The surface this nanobody covered in the models was a helical face of a hemerythrin-like domain-containing protein from Xanthomonadales. Stretches far apart in sequence came together there, mixing glycines and alanines with larger hydrophobic and polar side chains.

Target sequence: MGFFDRLFGKKESQPAPVATHHAGTPRGISYDPTLIERLKGDHEDLVALYQRIGTLLEAGQFGDIRSELVNFKTRFEAHILTENVRFYVYLEQNLPDAHDMELMRDFRREMNTIARGVVDFVKKYQFAAFDATVREQFVNDYGAVGALLAQRIEREESNLYPLYQSA

Starting nanobody: QLQLVESGGGLVQPGGSLRLSCEASGFTVSTTSVGWYRQAPGKQRELVAFIFPFGVTIYADSVKGRFTISRDNAKNTVYLQMNSLRPEDTAIYYCAAYPSADPDGRLYWGKGTPVTVSS

Predicted starting complex, target first:
């Protein structure tokens, strides 16, 4: 929800010039049997980037942390884009159960919150000089981001992704 | 109710070992970031060790090679194994965590466990 607006700079992006006269008619997106494996692969890549930032932090190599933070943000945003364009579009078309629809919408709201947190985390440190105070702040924020990421991945893979099934 | 309960502190001779425990309730340590800080009398609190999700750990330079942080998910507990203890390790040791339910990202603190290293 906020991810597209962030990438394209606004919520009120102009629609394509061609309007459909079937406003309630679903715009078909087919089931992709490889999507969940790809999304889980994205999670593994994000974990690897998080771990790499931790290695740099342990080694005191703060100059290299900046580029890895930007890599992390870029990969995270690409992952969320794929979820929004492929996963959630398909589920909006195909979930028959109001409970599962509400579960999906709750995860979407949480994803927007995590995305804001990741962007803010990168912005806070991408130009920072890492003195003792900033290093302590970074450890705390790195820990907070890690906890959000870990809990999000667990809930997505256990509860959300299983909703993605062929109709 | 979130709680962090430290234990395992005490008096030990230089060169000795202690294992500190931090038992968490109200959140799961496997998906959180948990660590140890210490504060000696008259000094600022300092980071000792932190364990993050996905197996990431960091240590203060003063304890590298002597202290090991680890996690036991079945017991919902984080440990600090302290070996080759020195008098300068004397402090109150505090467990701290980022519980999953805290959206502002602040550390939540235990009450501390005292460690004294002396002859």
């Amino acid at each position: 929800m906020g991810f597209f607006d962030r990438l394209f700079g606004k919520k009120e992006s102009q629609p394509a010039p061609v309007a459909t006269h079937h406003a309630g008619t679903p715009r078909g997106i087919s089931y992709d049997p490889t999507l969940i494996e790809r999304l889980k692969g994205d999670h593994e890549d994000l974990v690897a980037l998080y771990q790499r930032i931790g290695t740099l932090l342990e080694a005191g190599q703060f100059g290299d942390i900046r580029s890895e933070l930007v890599n992390f943000k870029t990969r995270f945003e690409a992952h969320i884009l794929t979820e929004n364009v492929r996963f959630y579009v398909y589920l909006e078309q195909n979930l028959p159960d109001a409970h599962d629809m509400e579960l999906m919408r709750d995860f979407r709201r949480e994803m927007n919150t995590i995305a804001r947190g990741v962007v803010d985390f990168v912005k806070k440190y991408q130009f920072a000089a890492f003195d003792a105070t900033v290093r302590e702040q970074f450890v705390n924020d790195y820990g907070a981001v890690g906890a959000l990421l870990a809990q999000r991945i667990e809930r997505e893979e256990s509860n959300l992704y299983p909703l993605y099934q062929s109709a | 109710q979130l709680q962090l309960v430290e234990s395992g502190g005490g008096l030990v001779q230089p060169g000795g070992s202690l294992r500190l425990s931090c038992e968490a309730s109200g959140f799961t340590v496997s998906t959180t970031s948990v660590g140890w800080y210490r504060q000696a009398p008259g000094k600022q609190r300092e980071l000792v060790a932190f364990i993050f999700p996905f197996g990431v750990t960091i240590y203060a330079d003063s304890v590298k090679g002597r202290f090991t942080i680890s996690r036991d998910n079945a017991k919902n507990t984080v440990y600090l194994q302290m070996n080759s203890l020195r008098p300068e390790d004397t402090a109150i040791y505090y467990c701290a965590a980022y519980p999953s339910a805290d959206p502002d990202g602040r550390l939540y603190w235990g009450k501390g466990t005292p460690v004294t290293v002396s002859s």

Every structure and binding effect below was computed, and none was measured. Numbering is sequential along each chain and follows no antibody scheme. Each mutant was a single swap in the working design, meaning the best-ranked binder up to that point.

When T32F was introduced into the starting nanobody, predicted binding declined. This CDR1 threonine had only grazed target A147 and Q151, and with phenylalanine the binder could not be placed reliably. The ring may have been too bulky, but there was no trustworthy geometry to check that against. The threonine stayed.

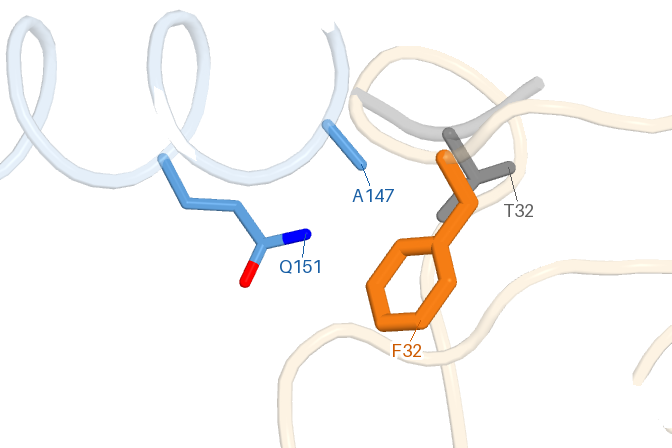
T32F is shown near target A147 and Q151, with the old side chain in gray, the new one in orange and target residues in blue. Each close-up shows one of several predicted models, with close polar atoms joined by dashes; a bond that most other predictions lack is treated as absent in the text.

A101G, in CDR3, made the nanobody a better predicted binder. The alanine had made no consistent contact, whereas the glycine backbone hydrogen-bonded to target Q151. A change in the loop's preferred shape may have brought the main chain within reach of the glutamine. This mutant became the working design.

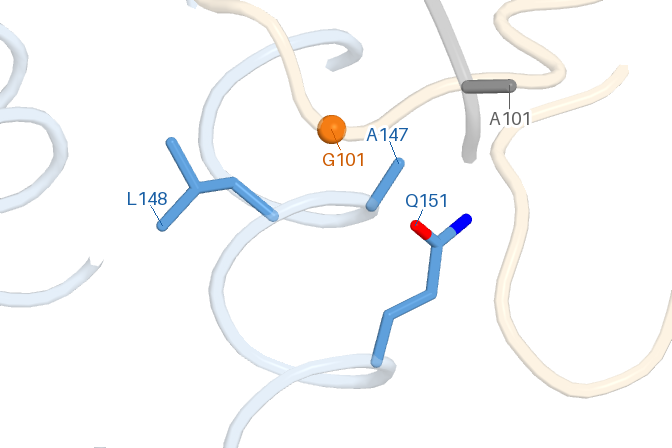
A101G is shown with target A147, L148 and Q151, with the old binder laid onto the new pose.

With S100G next door, computed binding went up. The serine had brushed target Q151, and the glycine lay lightly against A147 and L148 as well, while binder T31 stopped packing against Q151. Such faint contacts explained little, though losing the side chain may have let the loop settle along the helix. The swap was carried forward with A101G.

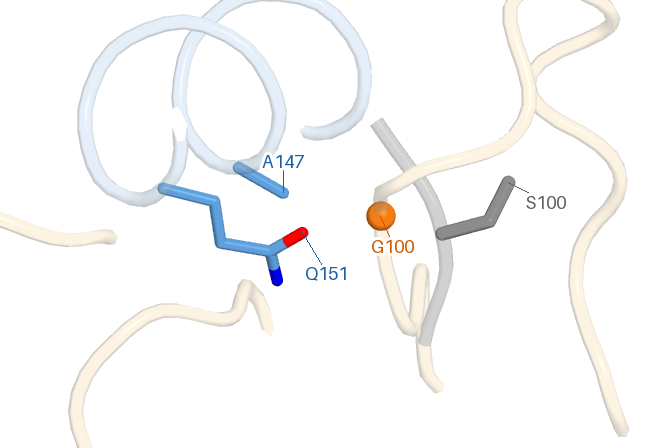
S100G is shown beside target A147 and Q151.

The mutant carrying Y98N underperformed the working design in predicted binding. This CDR3 tyrosine had lain across target N140, G143 and A144 and hydrogen-bonded to the N140 backbone. Asparagine only skimmed the area, and the bond from binder G101 to target Q151 also disappeared. Glycine and alanine leave a flat patch on a helix, which a ring probably covered better than a short amide could. Tyrosine was retained.

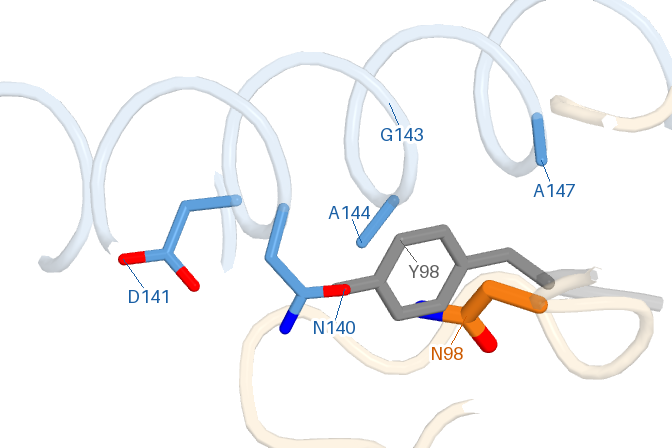
Y98N is shown with target N140, D141, G143, A144 and A147.

T57N, in CDR2, produced about the same modelled binding as the working design. Both small polar side chains made only marginal contact with target E58, consistent with a peripheral position. Elsewhere, target Q151 regained its packing with binder T31 and lost its bond to binder G101. The swap was not adopted.

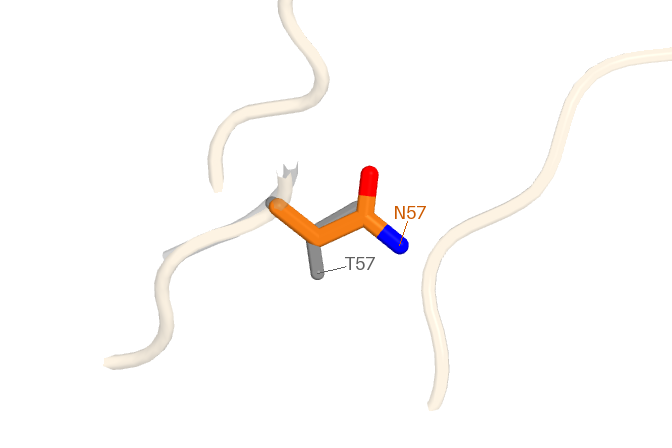
T57N is shown with no target residue close enough to be drawn.

L107T lowered predicted binding sharply. The CDR3 leucine had been just touching target N140, and threonine hydrogen-bonded to it. However, binder Y37 lost its own bond to N140, binder T31 lost its backbone bond to target Q151, and packing against target V139 passed from binder F50 to F52. One reading is that the short side chain reached its partner only by shifting the rest of the interface. The mutant was set aside.

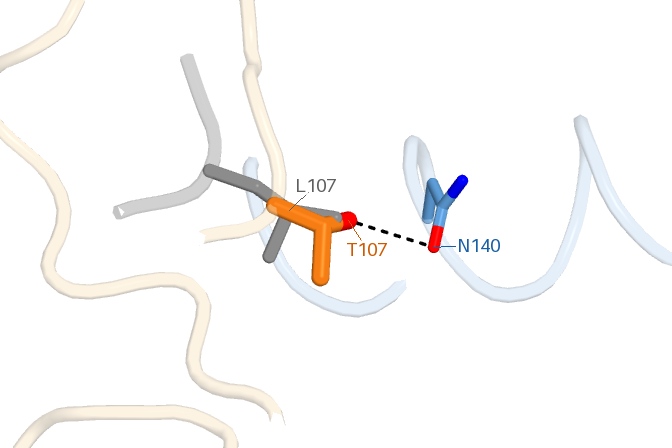
L107T is shown next to target N140.

When G101I went into the working design, computed binding held about steady. Isoleucine kept the backbone hydrogen bond to target Q151 and added packing against that residue, to no evident benefit. Since a bulky, branched residue did about as well, glycine's earlier advantage over alanine was unlikely to be just a matter of size or flexibility. Glycine remained in place.

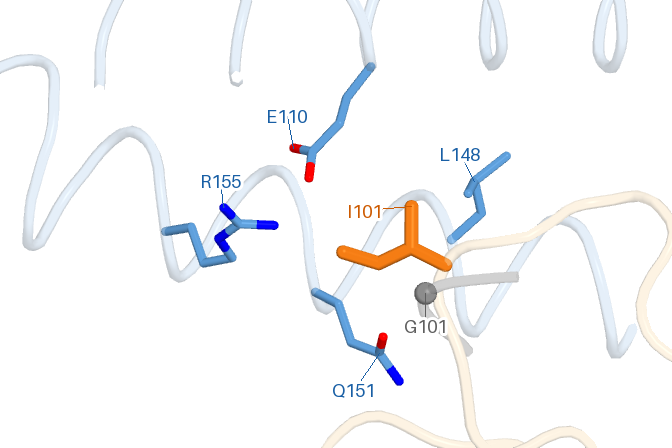
G101I is shown with target E110, L148, Q151 and R155.

P99S made little difference to how well the nanobody was predicted to bind. The backbone of this CDR3 proline had hydrogen-bonded to target Q151, whereas serine kept only a glancing contact. Apparently neither that bond nor the rigid ring was essential here. The working design was unchanged.

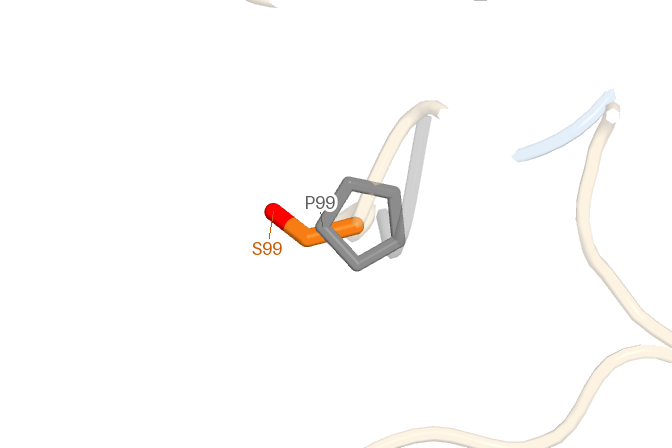
P99S is shown without target residues, as none lay near enough to draw.

With P53F, predicted binding fell far below that of the working design. This CDR2 proline had rested on target G146 and A150, and the mutant gave no dependable bound arrangement. Small residues let a loop come very close to a helix, so phenylalanine probably lacked room, and losing proline may also have altered the turn. Proline was kept.

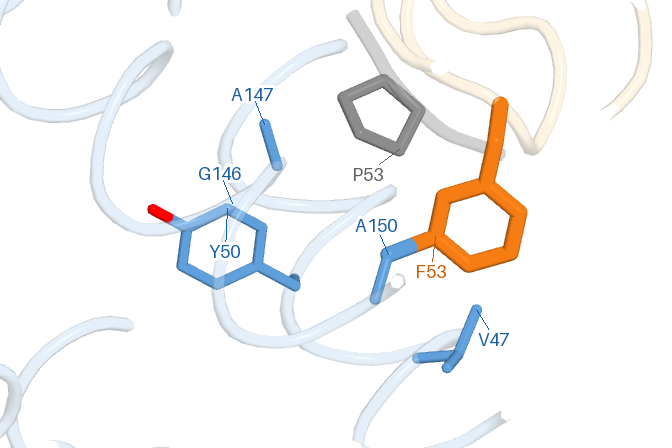
P53F is shown with target V47, Y50, G146, A147 and A150.

The binder carrying S33Y trailed the working design by a wide margin in modelled binding. The CDR1 serine had sat against target G143 and hydrogen-bonded to its backbone. Tyrosine bonded to the target N140 backbone instead and spread over N140, G143 and A144. Binder P53 and Y98 picked up target A147, but binder T31, F50 and F54 lost their packing with target A150, V139 and L149, respectively. The ring seemed to have wedged into a close fit, and the swap was dropped.

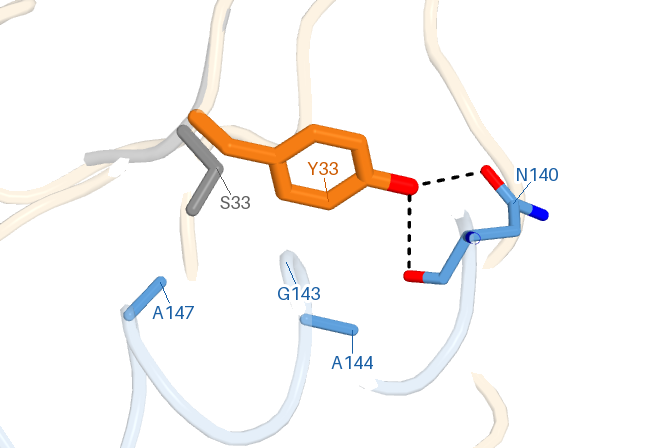
S33Y is shown with target N140, G143, A144 and A147.

G100A gave looser predicted binding than the working design. The light contacts with target A147 and L148 vanished, leaving only Q151, much as with the original serine. Both residues ranked below glycine, suggesting that even a small side chain hindered the loop's approach or its backbone shape. Glycine stayed.

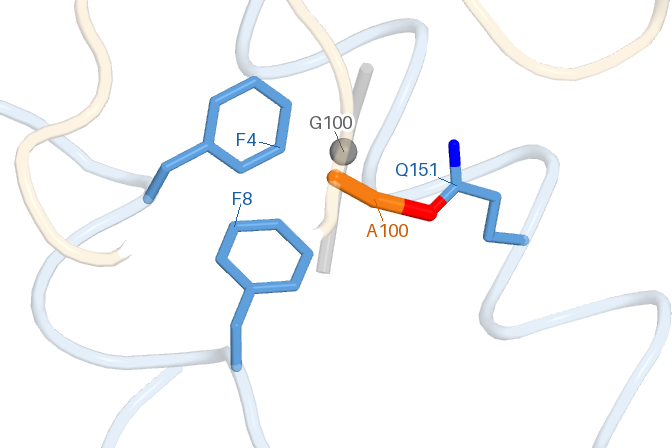
G100A is shown with target F4, F8 and Q151, with the old binder superimposed on the new pose.

T31D reduced computed binding. The CDR1 threonine had packed against target A150 and used its backbone to hydrogen-bond to Q151, while aspartate merely skirted those residues and A147. Binder F50, F54 and V56 also lost some packing. A carboxylate is costly to strip of water and offers no methyl group, so it was probably a poor partner for the alanine. Threonine was retained.

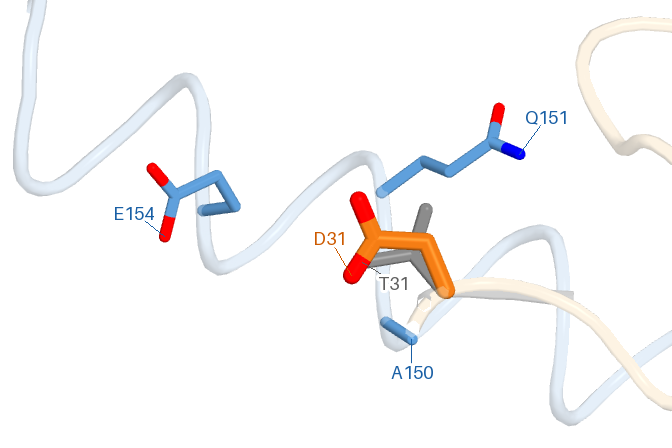
T31D is shown with target A150, Q151 and E154.

When L107K was introduced, predicted binding improved. Lysine replaced leucine's faint contact with a hydrogen bond to target N140. Binder Y98 moved its bond from the backbone of N140 to the side chain, and binder T31 regained packing against target Q151. Threonine had bonded to N140 too, but lysine did so while preserving the bonds from binder Y37 and T31, plausibly because it was long and flexible enough to reach without strain. This swap joined the two glycines in the working design.

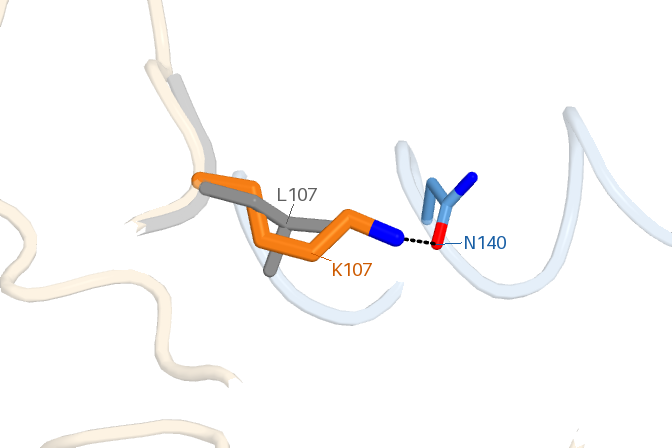
L107K is shown next to target N140.

G105W left the nanobody's expected binding about where it was. The CDR3 glycine had scarcely reached target A144, whereas tryptophan lay against G117, A144, V145 and L148. The contacts did not explain why the extra coverage brought no gain, and the swap was not carried forward.

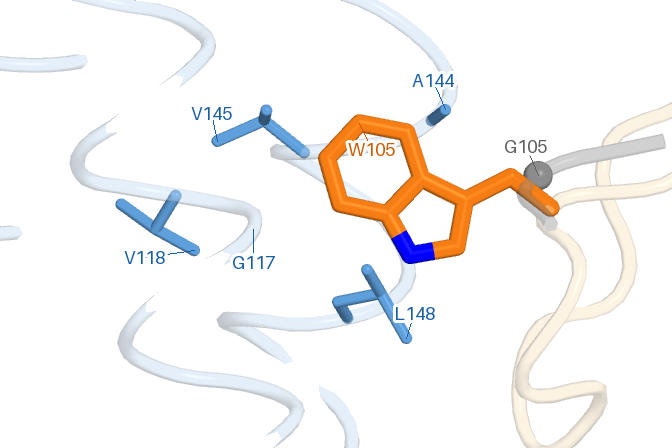
G105W is shown with target G117, V118, A144, V145 and L148.

With V56R, in CDR2, modelled binding dropped steeply. Valine had nestled among target Y50, Q51, G54 and Y142. Arginine left the tyrosines, hydrogen-bonded to target Q51 and T55, and formed a salt bridge with E58. Meanwhile, that glutamate lost its backbone bond from binder Y59 and its salt bridge with binder K64, and binder T31 stopped packing against Q51. The new polar links apparently could not repay the lost hydrophobic fit and displaced partners, so valine stayed.

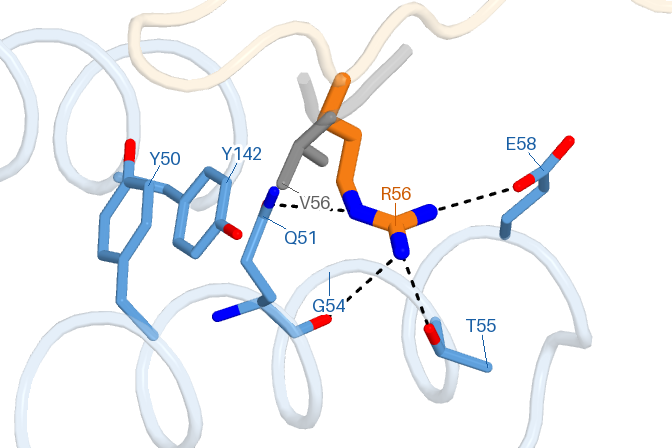
V56R is shown with target Y50, Q51, G54, T55, E58 and Y142.

The mutant carrying F54R fell far short of the working design in predicted binding. This CDR2 phenylalanine had packed among target V47, Y50, Q51 and A150, with a backbone hydrogen bond to Q51. The arginine version could not be positioned with any certainty. A charged group was probably ill suited to this largely nonpolar spot, and the swap was discarded.

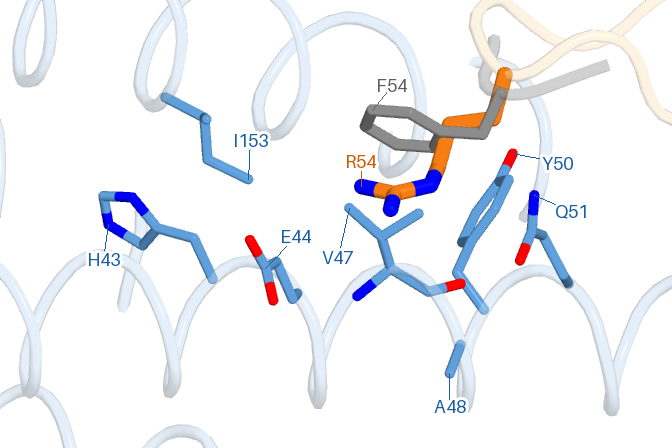
F54R is shown laid onto the earlier design's pose, with target H43, E44, V47, A48, Y50, Q51 and I153.

F54I produced much weaker computed binding than the working design. Again, no reliable complex emerged to compare with phenylalanine's contacts. Isoleucine is also hydrophobic, so the two swaps together suggested that the site needed the ring's reach and flat shape. Phenylalanine was kept.

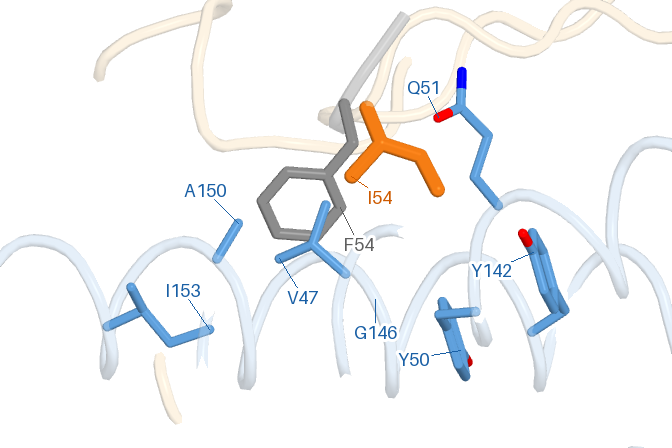
F54I is shown with target V47, Y50, Q51, Y142, G146, A150 and I153.

The best design of the series combined S100G, A101G and L107K, all in CDR3. It ranked far above the start in predicted binding, and its interface was modelled with confidence.

Final nanobody: QLQLVESGGGLVQPGGSLRLSCEASGFTVSTTSVGWYRQAPGKQRELVAFIFPFGVTIYADSVKGRFTISRDNAKNTVYLQMNSLRPEDTAIYYCAAYPGGDPDGRKYWGKGTPVTVSS

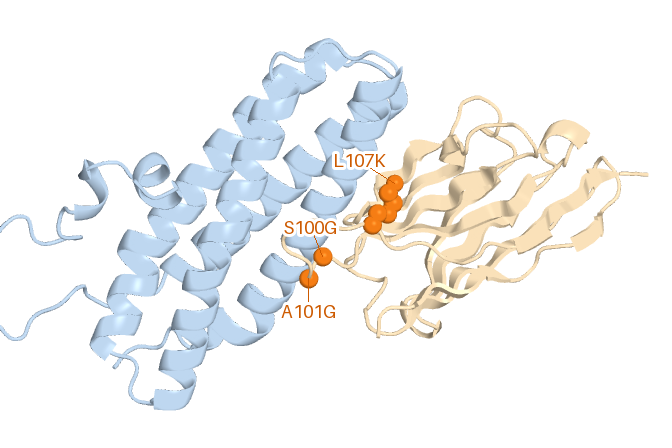
The whole final complex is shown with the target in pale blue, the binder in pale orange and the S100G, A101G and L107K sites as orange spheres.

For anyone designing against this face, the predictions favored a closely fitted, nonpolar CDR2: compact P53 against target G146 and A150, aromatic F54 beside target V47 and Y50, and V56 against target Y50 and Y142. Binder F50, F52 and I58 extended that packing, while Y59 and K64 engaged target E58, though none of these was varied. Along the target helix bearing G143, the preferred binder residues were threonine at 31, a small serine at 33 and a broad tyrosine at 98.

Elsewhere in CDR3, the models favored glycine at 100 and a lysine at 107 that shared target N140 with binder Y37 and Y98. Glycine and isoleucine served about equally at 101, and binder positions 57, 99 and 105 tolerated the swaps tried without gaining from them.

The predictions argued against large rings at binder positions 32, 33 and 53, aspartate at 31, arginine at 54 or 56, threonine at 107, and giving up the ring at 54 or 98. Above all, they disfavored new hydrogen bonds or salt bridges that came at the expense of the surrounding fit.